Designing a minibinder against galectin-related protein

A proline on a strand of galectin-related protein is the landmark of this site, its nonpolar ring lying among charged neighbours. The binder, a 72-residue miniprotein, lays two helices across this surface.

Target sequence: MAGSVADSDAVVKLDDGHLNNSLGSPVQADVYFPRLIVPFCGHIKGGMRPGKKVLVMGIVDLNPESFAISLTCGDSEDPPADVAIELKAVFTDRQLLRNSCISGERGEEQSAIPYFPFIPDQPFRVEILCEHPRFRVFVDGHQLFDFYHRIQTLSAIDTIKINGDLQITKLG

Starting binder: GITEEDAEAFVRLYTKILRALAARIAEAARLRDPERRRRELESGGMRYEENIQFFIEFLRHVERQRRERAAQ

All structures and outcomes here come from computed models, not from measurement. Every mutation is in the binder, and each design is compared with the reference, the best design so far, which at first is the starting binder.

1. E50->D shortens a helix 2 glutamate that forms a salt bridge with target R125. Adding it to the binder is predicted to weaken binding. The variant has no reliable pose, but aspartate keeps the charge, so lost reach is the likely problem. The reference stands.

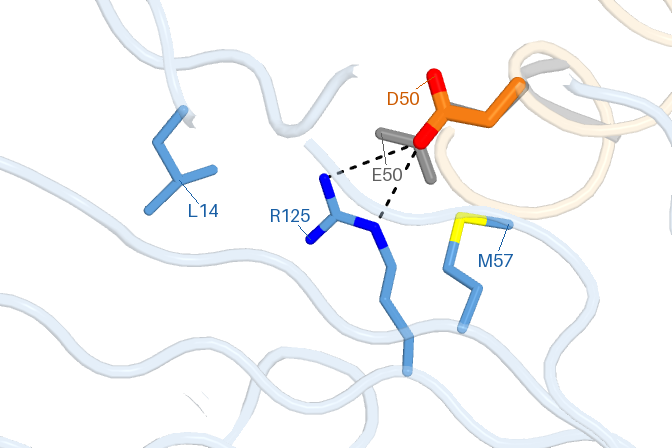
E50->D, with the old side chain in gray, the new one in orange and target L14, M57 and R125 in blue. Here and below, any dashes link polar atoms that lie close in one sampled model; a bond that most other predictions lack is treated as absent in the text.

2. I2->L changes a loop residue with no steady target contact, and E50->R reverses the charge facing target R125. The predicted direction for binding is sharply downward. The binder cannot be placed with confidence. Repulsion between the arginines is plausible, though the two mutations are not separated, and neither is kept.

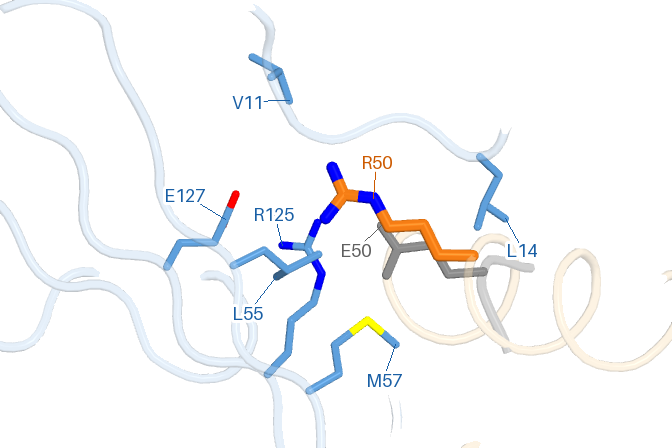
E50->R laid onto the earlier pose, near target M57, R125 and E127.

3. K16->N replaces a helix 1 lysine that rests on target I59 and pairs with target D121. Computationally, this binder compares very unfavorably with the reference and is dropped. No dependable pose emerges; a short, neutral asparagine presumably supplies neither the packing nor the salt bridge.

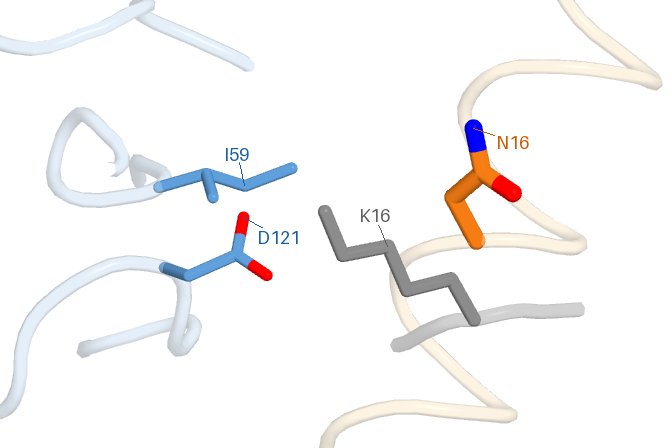
K16->N beside target I59 and D121.

4. D6->E lengthens a helix 1 aspartate that makes no lasting contact with the target. The binder ends up with better predicted binding. E6 now lies against target P34, suggesting that one extra methylene brings a target helix within reach. This design becomes the reference.

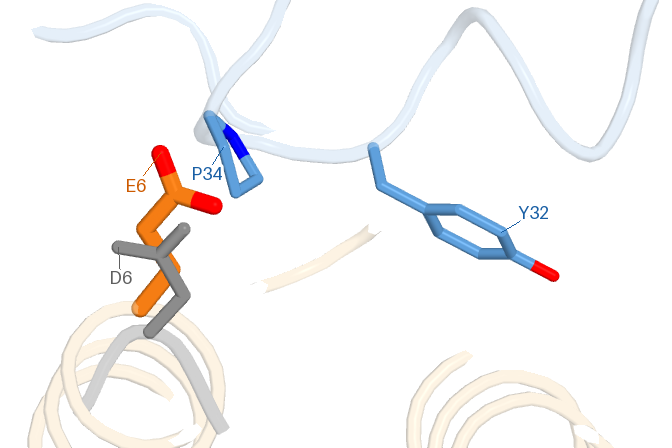
D6->E beside target Y32 and P34.

5. I2->D puts a charge on a residue that now grazes target Y32 and R35, while E50->Q neutralizes the glutamate that lies on target M57 and pairs with target R125. Together they are expected to make binding much weaker, and both are discarded. The pose is uncertain. Glutamine has the length of glutamate without its charge, so a lost salt bridge may be responsible, but the loop mutation could also contribute.

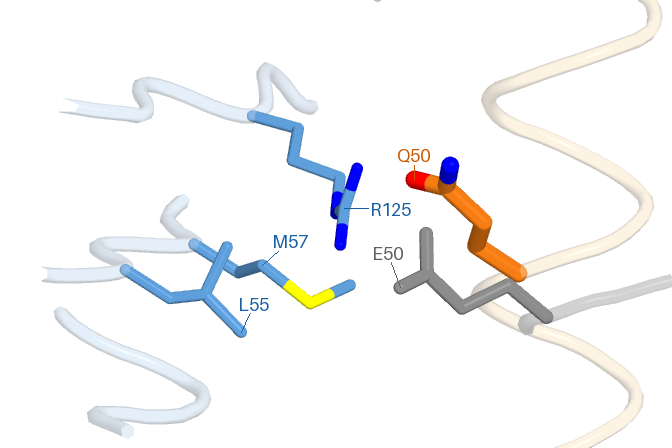
E50->Q beside target L55, M57 and R125.

6. L21->E changes a helix 1 leucine that sits against the landmark proline, target P123. Predicted binding moves steeply downward, and the leucine stays. There is no trustworthy pose to inspect, but a carboxylate beside a nonpolar ring would probably give up water without gaining a partner.

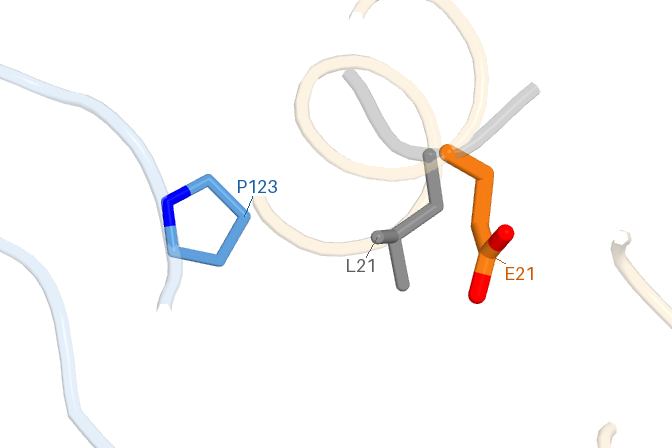
L21->E laid onto the earlier pose, next to target P123.

7. F54->A removes a helix 2 aromatic ring that contacts target Y32 and K170. In the computed comparison, this binder fares far worse than the reference, which is retained. Its placement is unresolved; a lone methyl group likely leaves empty the space that the ring fills.

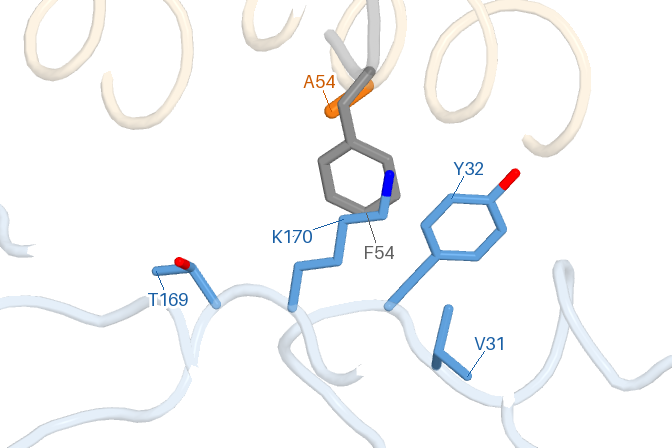
F54->A laid onto the earlier pose, near target Y32, T169 and K170.

8. I17->G strips the side chain from another helix 1 residue touching target P123. The binder ends up with much poorer predicted binding, so I17 remains. No convincing pose is found. Glycine offers almost no packing surface and tends to loosen helices, and either effect could matter here.

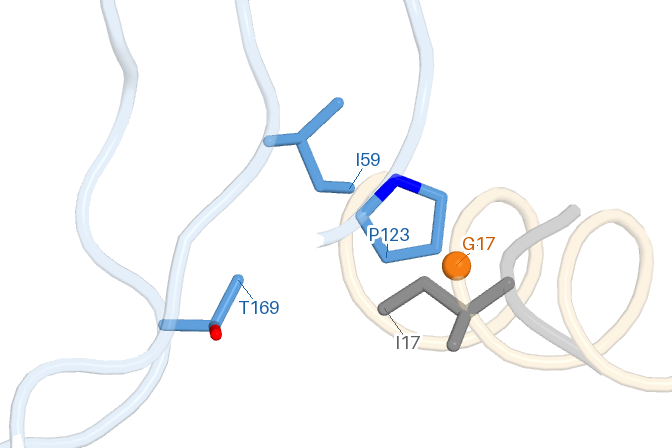
I17->G beside target I59, P123 and T169.

9. K16->R exchanges the basic residue paired with target D121, and L31->F alters a loop position with no steady target contact. Adding the pair is predicted to weaken binding. R16 keeps the salt bridge and F31 gains no stable partner, so the contacts do not explain the decline. The reference is unchanged.

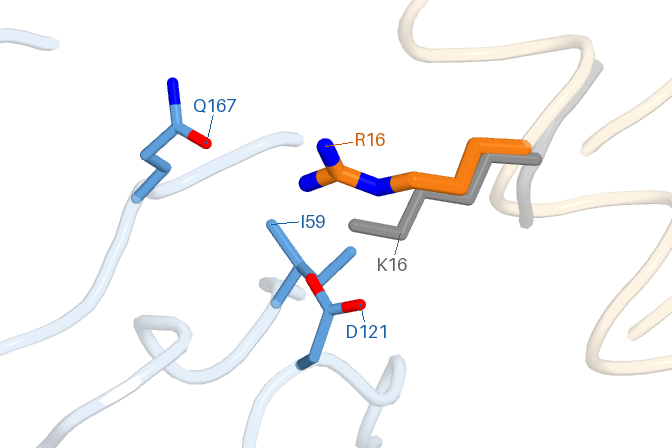
K16->R beside target I59, D121 and Q167.

10. R47->M replaces a helix 2 arginine that leans on target D140 and forms a salt bridge with it. The predicted direction for binding is sharply upward. M47 nestles against target P123, F124, R125 and D140. Elsewhere, binder R39 gains contact with target Y115 and a backbone hydrogen bond to target H142, which binder E42 also touches. Binder L13 and Y14 lose their contacts with target I59 and T169, respectively. A flexible, nonpolar side chain apparently fits this patch better than a charged one, since even charged target residues offer carbon surfaces for packing. This design, which also carries E6, becomes the reference.

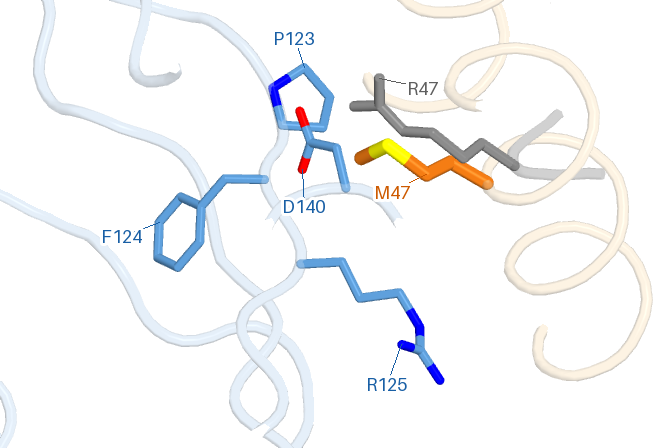
R47->M among target P123, F124, R125 and D140.

11. S43->P replaces a helix 2 serine that hydrogen bonds to target H142 and the backbone of target D140; F54->L shrinks the residue lying against target V27, Y32 and K170. Computationally, this binder compares unfavorably with the reference and is set aside. It adopts a different pose, in which P43 has no steady contact and L54 meets target P123, F124 and D140. Proline lacks the hydroxyl and can distort a helix, but losing the aromatic ring might also drive the move.

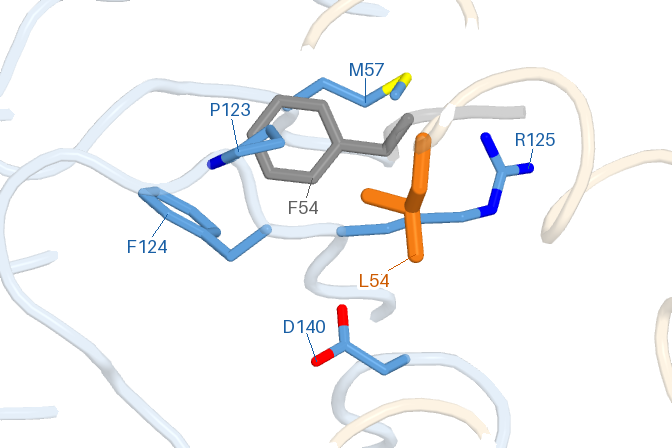
F54->L with the old binder laid onto the new pose, near target P123, F124 and D140.

12. I2->F enlarges the loop residue now touching target A29, and N51->D adds a charge where helix 2 just brushes target M57. The binder ends up far worse in predicted binding, and neither mutation is kept. With no reliable pose and such modest original contacts, the cause remains unclear.

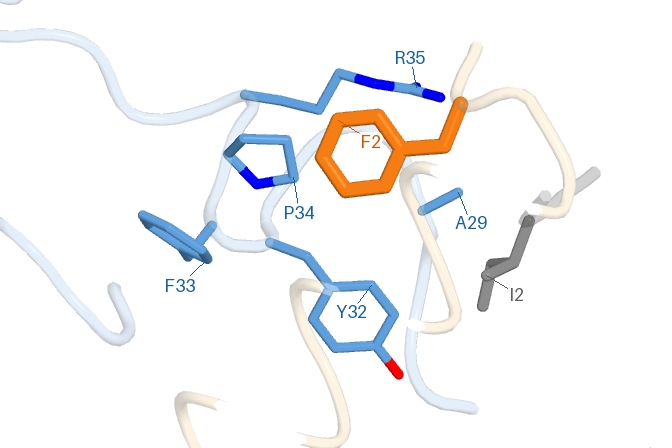
I2->F laid onto the earlier pose, near target A29, Y32 and P34.

13. I17->Q makes polar a residue that touches target I59, P123 and T169, while L21->V shortens another partner of target P123. These mutations are expected to make binding much weaker and are not carried forward. The pose shifts: Q17 keeps its neighbours and adds a hydrogen bond to target T169, but V21 only skims the proline. Among other rearrangements, binder F54 trades target Y32 for F33, and binder E42 leaves target H142. The new hydrogen bond seemingly cannot offset poorer nonpolar cover of the proline, although neither mutation is tested alone.

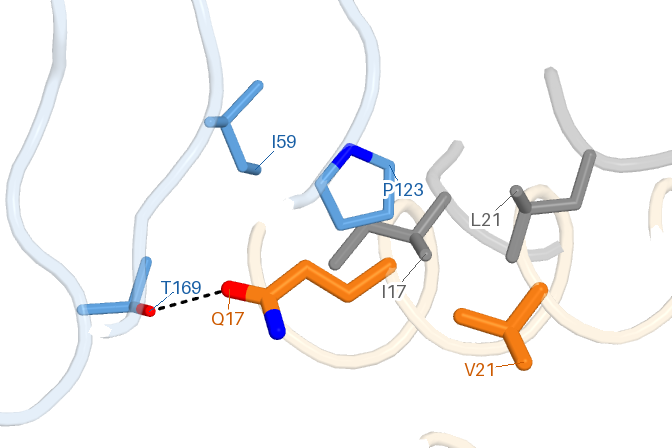
I17->Q and L21->V beside target I59, P123 and T169.

14. E50->L removes the acid that contacts target M57 and pairs with target R125, and E57->I replaces a helix 2 residue that scarcely reaches target V27. Predicted binding heads steeply downward, leaving the reference in place. The pose is undetermined and the effects cannot be separated, but the result fits a need for glutamate at binder position 50.

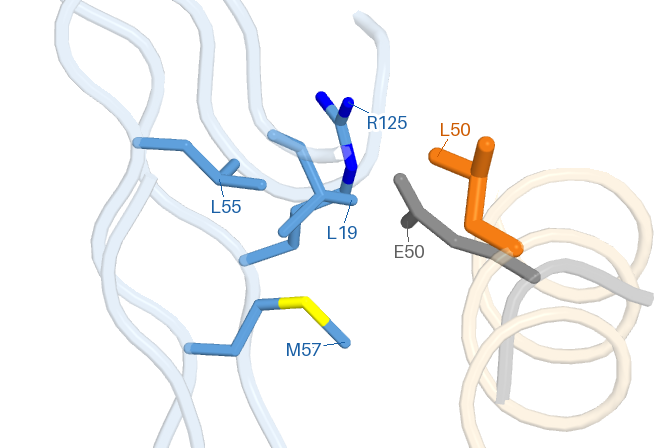
E50->L laid onto the earlier pose, near target L55, M57 and R125.

15. F10->G removes a helix 1 ring that rests on target Y32, and I52->L changes a helix 2 residue with no stable target contact. Computationally, this binder compares favorably with the reference and replaces it. G10 only grazes target F33, and L52 still has no steady partner. Binder K16 and F54 gain packing on target I59 and M57, respectively, while binder I17 loses target I59 and T169 and binder R39 loses target Y115. The helices may settle a little differently, but neither mutation can be credited alone.

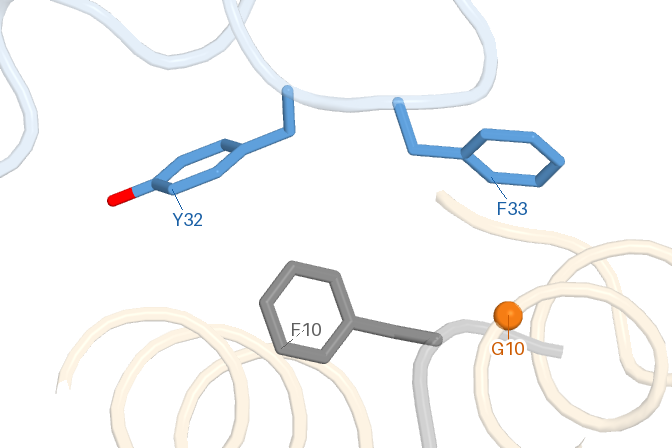
F10->G beside target Y32 and F33.

The best design overall combines D6->E, F10->G, R47->M and I52->L. Its interface is modelled with confidence, and it is predicted to bind far better than the starting binder.

Final binder: GITEEEAEAGVRLYTKILRALAARIAEAARLRDPERRRRELESGGMMYEENLQFFIEFLRHVERQRRERAAQ

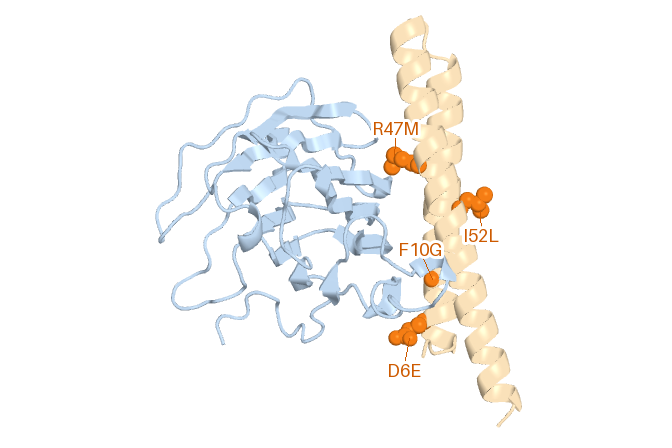
The whole final complex, with the target in pale blue, the binder in pale orange and side chains that differ from the start as orange spheres.

What does this target want from a binder? The predictions favor nonpolar side chains around target P123 and F124: isoleucine and leucine at binder positions 17 and 21, and methionine rather than arginine at 47. They also favor a bulky phenylalanine at binder position 54, which finishes against target M57 and K170.

Around that core, they favor long charged side chains: binder K16 opposite target D121, binder E50 opposite target R125, and binder E6 reaching target P34 and R35. Binder R24 and S43 add hydrogen bonds to the target backbone, though their individual worth is untested.

The predictions argue against shortening or neutralizing the salt bridge partners, placing charged, polar or undersized residues at binder positions 17 and 21, and trimming position 54. Proline at binder position 43 is also suspect. Not every contact needs preserving, however: the best design does without both the original salt bridge at binder position 47 and the ring at position 10.